# Shaping a nanobody against a bacterial toxin

The target is a toxin from Pseudomonadota, or possibly one domain of it. The site is a largely hydrophobic stretch of beta strands, bordered by loops and the end of a helix.

Target sequence: MKDGLFEYDPEKDAANRLKHGLSLEVARRIDWNHVTVIPDRRHDYQEPRYQIYGKVLDRLHVLIVTPRGGVLRIISLRKANRREVIQYG

Starting nanobody (VHH), 121 residues: EVQLVESGGGLVQAGGFLRLSCELRGSTSSDKGRAWFRQAPGKEREFVAGMGEITFYSEFVKGRFTISRDNAKSTVYLQMSSLKPEDTAIYFCARNSSRIIDVESDQYDYWGRGTQVTVSS

Co-folded model of the target and the binder:
Amino acid sequence: MKDGLFEYDPEKDAANRLKHGLSLEVARRIDWNHVTVIPDRRHDYQEPRYQIYGKVLDRLHVLIVTPRGGVLRIISLRKANRREVIQYG
Amino acid sequence: EVQLVESGGGLVQAGGFLRLSCELRGSTSSDKGRAWFRQAPGKEREFVAGMGEITFYSEFVKGRFTISRDNAKSTVYLQMSSLKPEDTAIYFCARNSSRIIDVESDQYDYWGRGTQVTVSS
Repeated sequence: MKDGLFEYDPEKDAANRLKHGLSLEVARRIDWNHVTVIPDRRHDYQEPRYQIYGKVLDRLHVLIVTPRGGVLRIISLRKANRREVIQYG
Repeated sequence: EVQLVESGGGLVQAGGFLRLSCELRGSTSSDKGRAWFRQAPGKEREFVAGMGEITFYSEFVKGRFTISRDNAKSTVYLQMSSLKPEDTAIYFCARNSSRIIDVESDQYDYWGRGTQVTVSS
């Protein structure tokens, strides 16, 4: 099964729309052949999180995701700021 | 039985190029994720690039390396350019059991023996 590679909580989607003006569905439009991943190495019992930088129509975005059993759970998504574009863009 | 065989390493001057190969032998039905890690002396193994249903690159590569695959040969490549002395390491190919590439080495069930890359200044 190839669809279902991405998932998200509807409440996280609503929060992301309110905070960033973007649906988490936008993750499906990322060019997933050219993404940069940065592990978020928090201590204690927090589950692993990645920062992923990738483009939608030539505009760099950053996602926070967590891997779950062969899918990526999208936690948040926003456009990259200028510093991030310079470094990862 | 499943084997990962790396090749293509060597000694190269800074600014140079290398192409590493990772051939999967013994199974073509388990086309999960395949990734490159590297380990410099005295350091922990770190993720470089991986390819599954999506492709991840570490921030260290900054567009200098490109991962690709040739499914007919069950082979994944790492094209390395603009090499720097800090890229000197043993490069390992790994395969995980998931269709999503992971940056953590403990998520991989098969490992090659590695190929040495040495970049002189």

Both chains are numbered sequentially, with no antibody numbering scheme. The binder's CDR2 runs beside the target's Trp32 to Val37, while CDR3 reaches Leu5, Tyr50 and Gly70 to Leu72.

All structures here are modeled, and every statement about binding is a prediction from those models, not a measurement. Each variant is built on the baseline, the best design so far, and compared with it.

## 1. Positions 55 and 56

With leucine in place of Thr55 and histidine in place of Phe56, both in CDR2, predicted affinity is far lower, and the complex cannot be modeled reliably. In the baseline, Thr55 makes a backbone hydrogen bond with the target's Trp32 and touches Asn33, while Phe56 rests against Trp32, Val35, Val37 and Ile52. Polar histidine may suit that greasy patch poorly, but either mutation could be responsible.

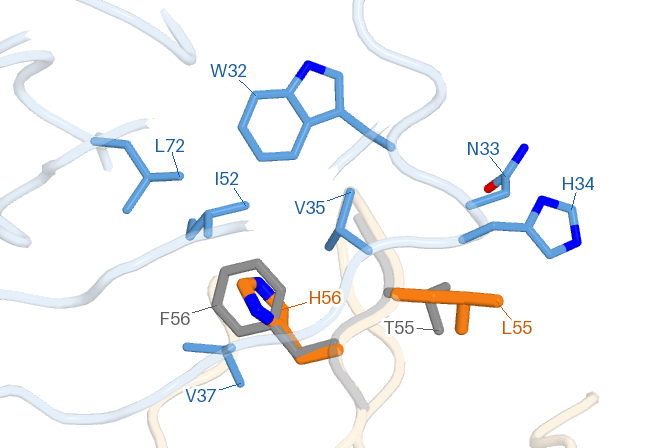
Leu55 and His56, laid onto the baseline pose near the target's Trp32, Val35 and Val37, with old side chains gray, new ones orange and target residues blue. Dashes in these pictures mark polar contacts in a single prediction; some don't hold up in repeat predictions, and the text doesn't count them.

## 2. Position 100

Phenylalanine in place of Ile100, in CDR3, is predicted to bind far worse. Isoleucine nestles among the target's Leu5, Gly70, Val71 and Leu72, whereas the variant finds no dependable pose. Both side chains are hydrophobic, so the likely difficulty is the size and flatness of the ring.

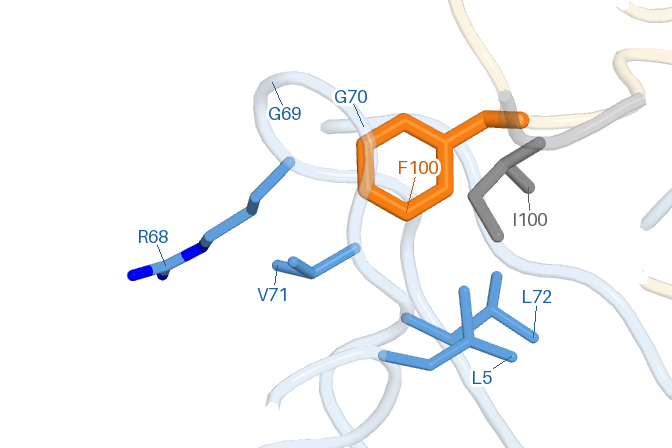
Phenylalanine in place of Ile100, overlaid on the baseline pose beside the target's Leu5 and Gly70 to Leu72.

## 3. Positions 57 and 99

Histidine in place of Tyr57 and lysine in place of Arg99 give a much lower predicted affinity. In the baseline, Tyr57 of CDR2 pairs its backbone with the target's Val35 and Val37, and Arg99 of CDR3 lies against Leu5. Histidine keeps the backbone groups and lysine keeps the charge, yet the variant's placement is too uncertain to show what is lost.

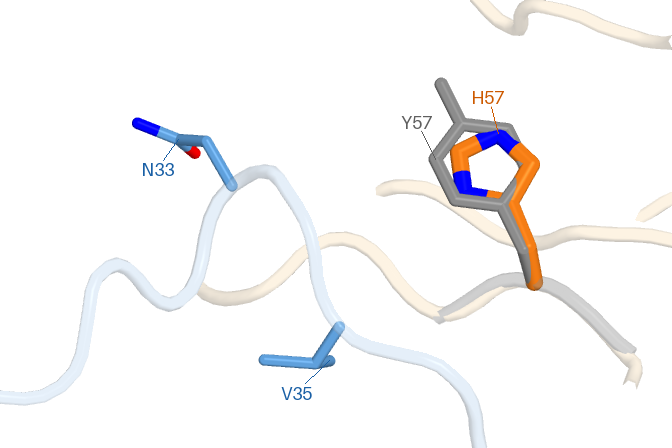
Histidine in place of Tyr57, with the target's Asn33 and Val35.

## 4. Positions 57 and 98

With phenylalanine in place of Tyr57 and valine in place of Ser98, predicted affinity is about the same. Phe57 keeps the backbone hydrogen bonds to the target's Val35 and Val37, suggesting that the hydroxyl is dispensable. In CDR3, Ser98 grazes the target's Gly70, while valine makes no lasting contact. The binder's Phe47 also loses touch with Val37, and its Phe56 with Trp32. The baseline stands.

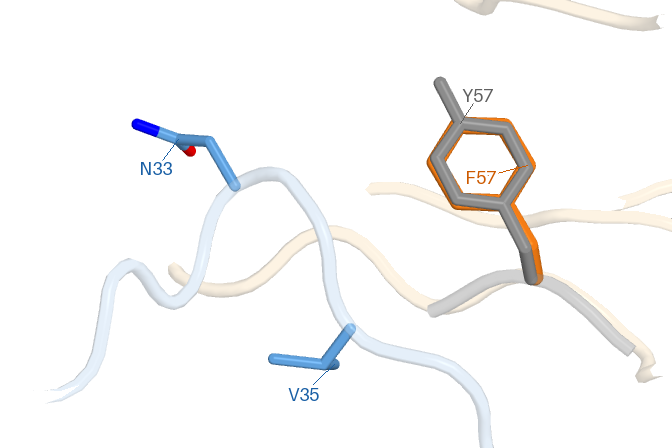
Phenylalanine in place of Tyr57, with the target's Asn33 and Val35.

## 5. Position 56

Methionine in place of Phe56 is predicted to bind better. It gives up the ring's contact with the target's Trp32 but retains Val35, Val37 and Ile52, and the binder's Lys62 gains a hydrogen bond to the backbone of the target's Tyr88. A flexible hydrophobic chain may settle among these branched residues more easily than a rigid ring. Met56 enters the baseline.

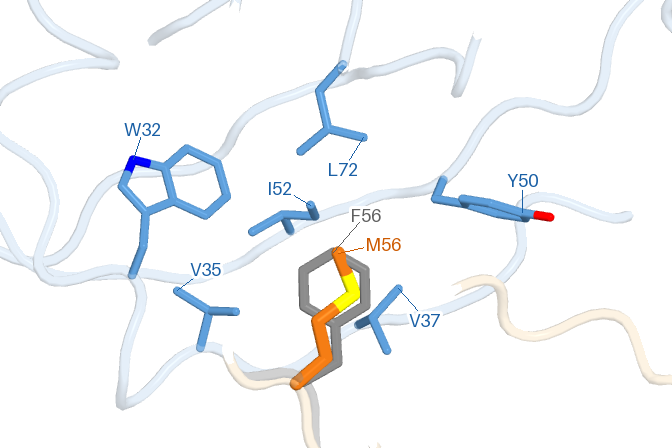
Methionine in place of Phe56, among the target's Trp32, Val35, Val37 and Ile52.

## 6. Positions 55 and 104

Glycine in place of Thr55 and glycine in place of Glu104 lower predicted affinity sharply, leaving no trustworthy pose. In the baseline, Thr55 bonds to the backbone of the target's Trp32 and touches Asn33, while Glu104 of CDR3 only brushes Arg41 and Tyr50. Glycines may loosen both loops, though their separate effects are unknown.

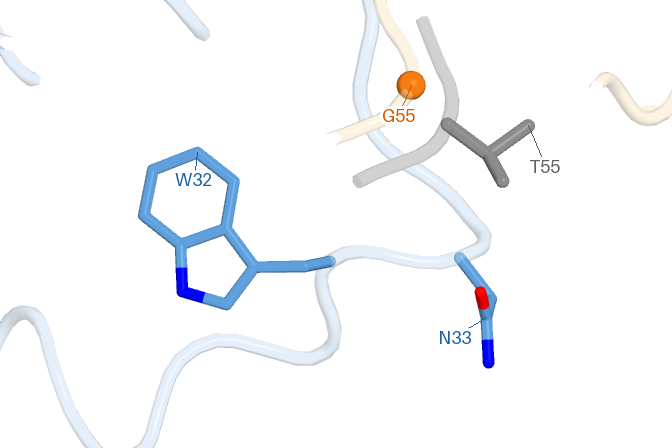
Glycine in place of Thr55, beside the target's Trp32 and Asn33.

## 7. Position 96

Predicted affinity is higher with isoleucine in place of Asn96, near the start of CDR3. Neither residue makes steady contact with the target, so contacts do not explain the gain. Isoleucine might support the loop from within the nanobody. Ile96 is carried forward.

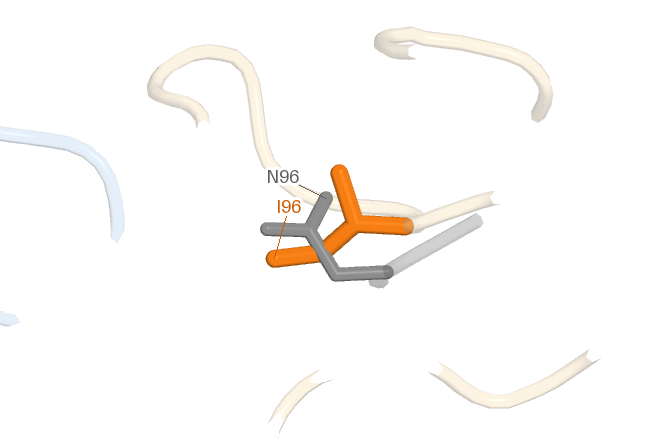
Isoleucine in place of Asn96, with no target residue near enough to draw.

## 8. Position 100

Phenylalanine in place of Ile100, now alongside Met56 and Ile96, is again predicted to bind far worse. This time the ring is modeled against the same target residues as isoleucine, Leu5, Gly70, Val71 and Leu72, and the binder's Arg99 gains contact with Gly70. Touching the same neighbors need not mean fitting them well, and shape remains the probable problem.

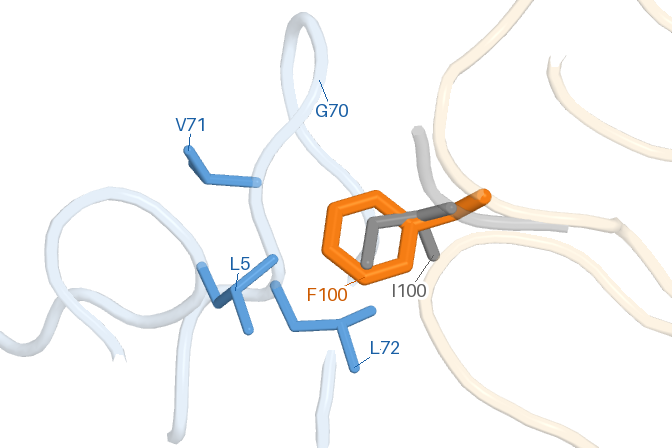
Phenylalanine in place of Ile100, among the target's Leu5, Gly70, Val71 and Leu72.

## 9. Position 103

Leucine in place of Val103, in CDR3, leaves predicted affinity essentially unchanged. Valine touches the target's Val37 and Tyr50 in this baseline, and the longer leucine also reaches Pro39. The hydrophobic surface seems to accommodate an extra carbon without rewarding it, and valine stays.

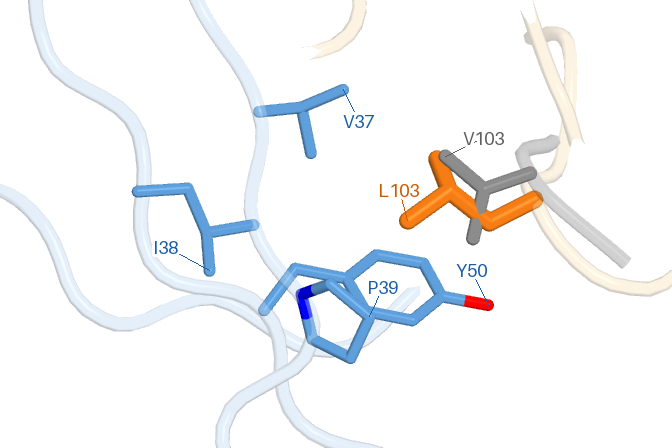
Leucine in place of Val103, near the target's Val37, Pro39 and Tyr50.

## 10. Positions 99 and 103

A variant with tyrosine in place of Arg99 and leucine in place of Val103 is predicted to bind worse. Arginine lies against the target's Leu5 and here donates a hydrogen bond to the backbone of Asp3, whereas tyrosine loses that bond and merely skims Leu5. Leu103 again adds Pro39 to its target contacts. Since leucine alone is neutral on this baseline, the loss probably comes from replacing arginine's long reach and polar tip.

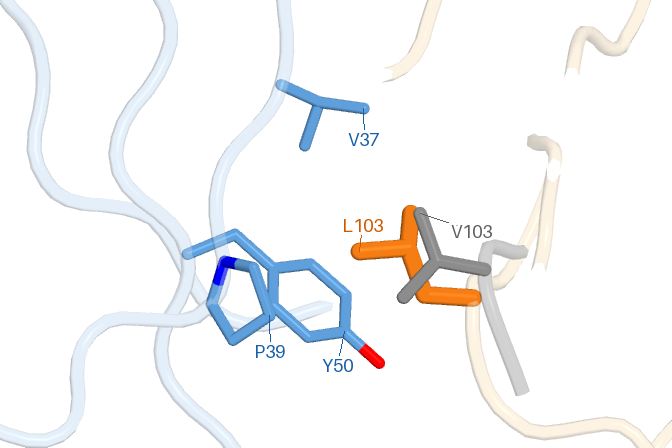
Leucine in place of Val103, with the target's Val37, Pro39 and Tyr50.

## 11. Position 29

Phenylalanine in place of Ser29 makes little difference to predicted affinity. Neither side chain at this CDR1 position engages the target, so the added hydrophobic surface has no partner there. Serine remains.

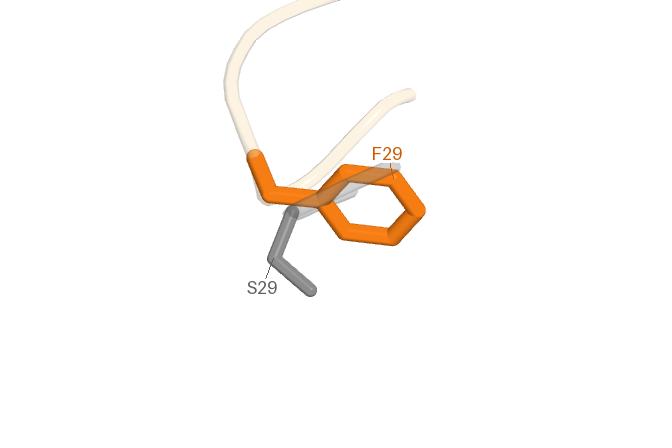
Phenylalanine in place of Ser29, with no target residue in range.

## 12. Positions 98 and 101

With phenylalanine in place of Ser98 and proline in place of Ile101, both in CDR3, predicted affinity is higher. Where serine only grazes the target's Gly70, the ring lies against Gly69 and Gly70. Glycines leave their backbone exposed, offering a plausible seat for a flat side chain. Position 101 has no steady target contact before or after, although proline may stiffen the loop. Neither mutation is tested alone, so the gain belongs to the pair, and both join the baseline.

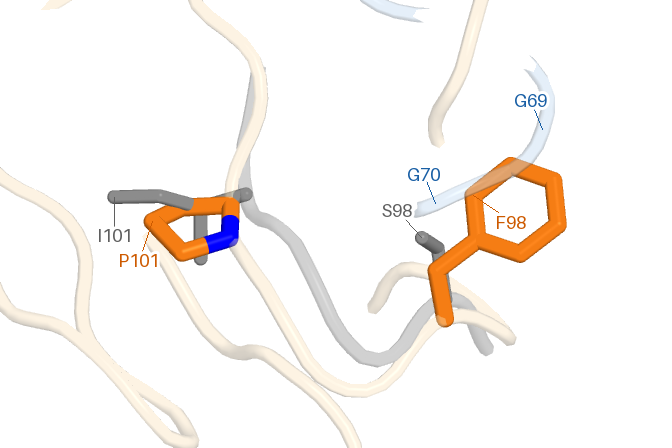
Phenylalanine in place of Ser98 and proline in place of Ile101, with the target's Gly69 and Gly70.

## 13. Positions 100 and 104

Glutamine in place of Ile100 and glycine in place of Glu104 yield a variant predicted to bind worse. Glutamine touches the target's Gly70 and hydrogen bonds to its backbone, but abandons Leu5, Val71 and Leu72. Glycine removes the salt bridge that Glu104 makes with the target's Arg41 in this baseline, and the binder's Asp102 loses its hydrogen bond to Tyr50. The new bond apparently cannot repay these losses, whose individual costs remain unresolved.

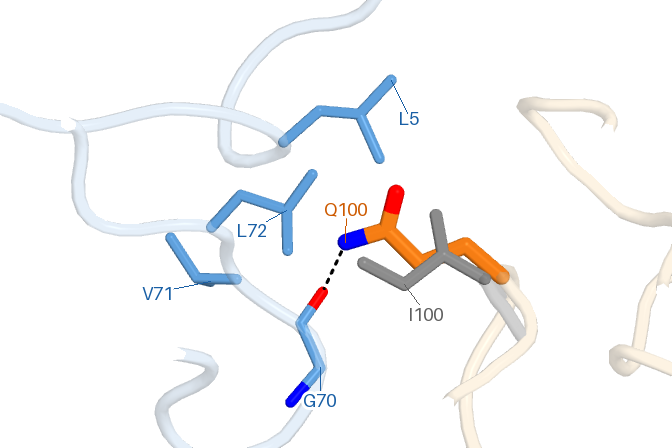
Glutamine in place of Ile100, beside the target's Leu5, Gly70, Val71 and Leu72.

## 14. Position 32

Predicted affinity holds level with arginine in place of the binder's Lys32. This CDR1 mutation preserves the positive charge, and neither residue has a steady partner on the target. Lysine is retained.

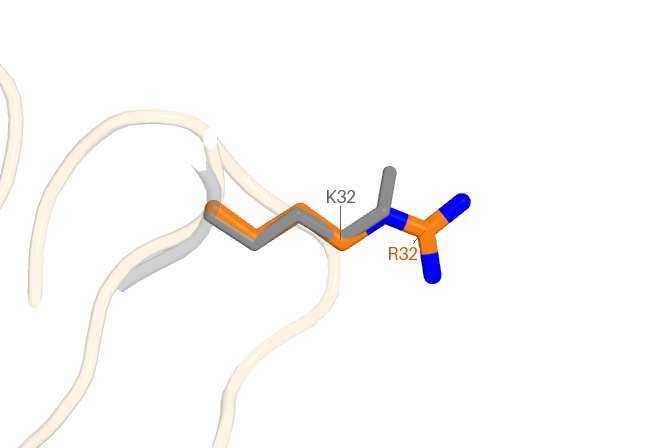
Arginine in place of the binder's Lys32, with no target residue close enough to show.

## 15. Position 58

Alanine in place of Ser58, in CDR2, is predicted to bind about as well as the baseline. Both small residues lightly touch the target's Thr36 and Val37, so the hydroxyl appears to contribute little. The binder's Glu59 gains packing against the target's Tyr88, but the mutation is not adopted.

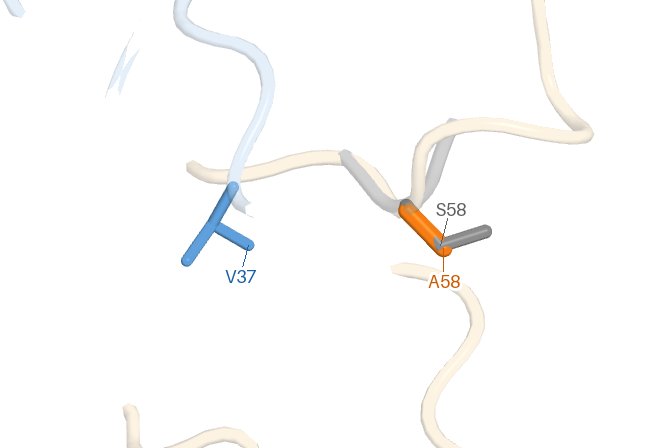
Alanine in place of Ser58, near the target's Val37.

## 16. Positions 29 and 107

Phenylalanine in place of Ser29 and lysine in place of Gln107 leave predicted affinity much as it is. Neither the CDR1 position nor the CDR3 position contacts the target steadily, before or after. The added ring and charge appear to lie outside the interface, and neither is kept.

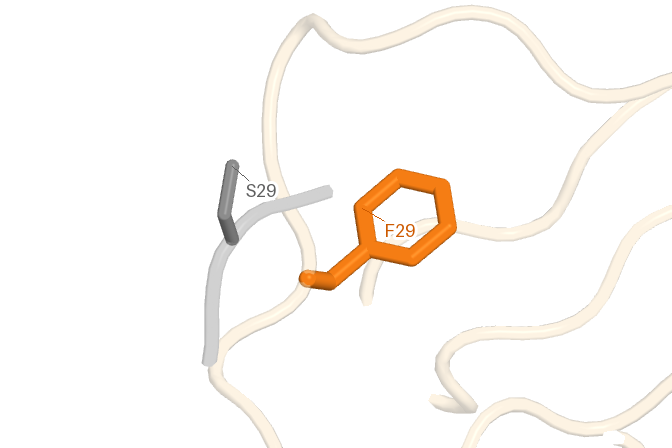
Phenylalanine in place of Ser29, with no target residue nearby to draw.

## 17. Position 100

With aspartate in place of Ile100, predicted affinity is far lower, and no reliable pose emerges. In isoleucine's seat among the target's Leu5, Gly70, Val71 and Leu72, a carboxylate would have to shed water with no positive partner. That cost, together with lost hydrophobic packing, is the likely explanation.

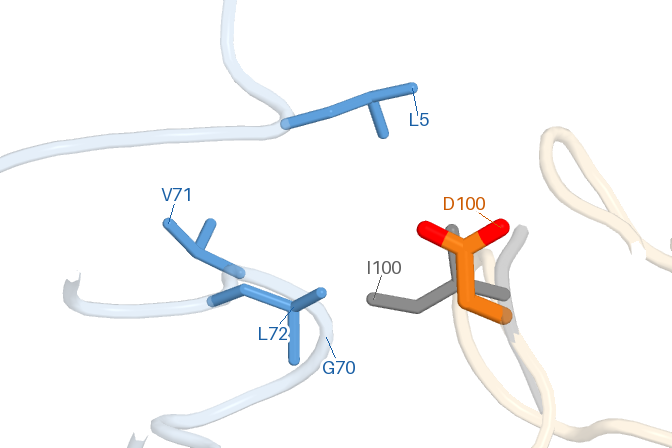
Aspartate in place of Ile100, superimposed on the baseline pose near the target's Leu5 and Gly70 to Leu72.

## 18. Positions 53 and 103

Glutamine in place of Glu53 and phenylalanine in place of Val103 are predicted to bind worse. Position 53, in CDR2, still touches the target's Lys2 and Leu5, and position 103 still meets Val37, Pro39 and Tyr50, so the contacts offer no clear explanation. Glutamine may forfeit an attraction to Lys2, or the ring may crowd a surface that tolerates leucine.

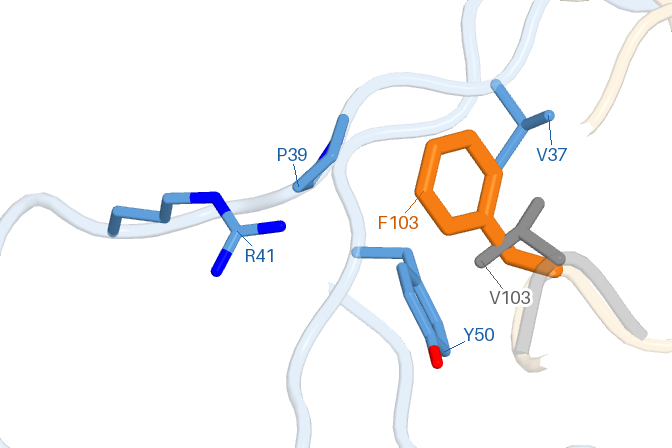
Phenylalanine in place of Val103, near the target's Val37, Pro39, Arg41 and Tyr50.

## The resulting design

The best design is that of variant 12, carrying Met56, Ile96, Phe98 and Pro101. Its interface is modeled with confidence, and it is predicted to bind far better than the starting nanobody.

Final sequence: EVQLVESGGGLVQAGGFLRLSCELRGSTSSDKGRAWFRQAPGKEREFVAGMGEITMYSEFVKGRFTISRDNAKSTVYLQMSSLKPEDTAIYFCARISFRIPDVESDQYDYWGRGTQVTVSS

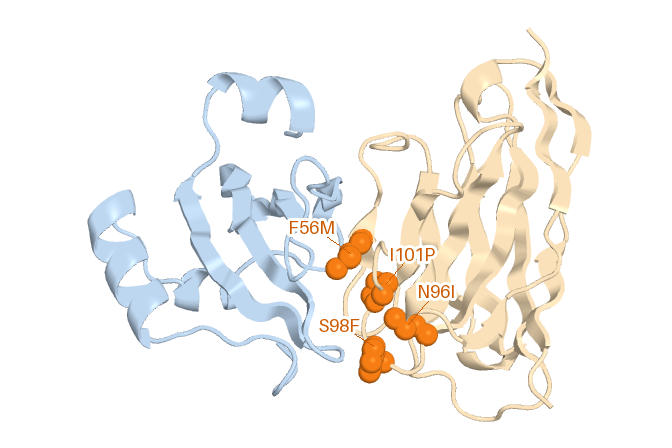
The whole final complex, with the target pale blue, the binder pale orange and side chains that differ from the start as orange spheres.

## What this target wants from a binder

The predictions favor a CDR2 that pairs with the target's backbone, through Thr55 to Trp32 and through Tyr57 to Val35 and Val37. Position 57 appears to accept either tyrosine or phenylalanine. Between them, position 56 suits a flexible hydrophobic side chain, with methionine preferred to phenylalanine against the target's valines.

In CDR3, they favor isoleucine at 100, packed against the target's Leu5 and Gly70 to Leu72, and valine or leucine at 103, against Val37, Pro39 and Tyr50. Phe98 over the target's glycine loop is favored together with Pro101, and Ile96 helps without steady target contact. Around these, the best model has polar links from the binder's Arg99 to the backbone of Asp3, Asp102 to Tyr50, Glu104 to Arg41 and Glu59 to Tyr88.

The clearest things to avoid are phenylalanine or aspartate at 100, followed by tyrosine at 99. Replacing Thr55, introducing histidine at 56 or 57, putting glycine at 104 and enlarging 103 to a ring all warrant caution, although each lowers predicted affinity only as tested alongside another mutation. The mutations tried at 29, 32, 58 and 107 bring no predicted benefit.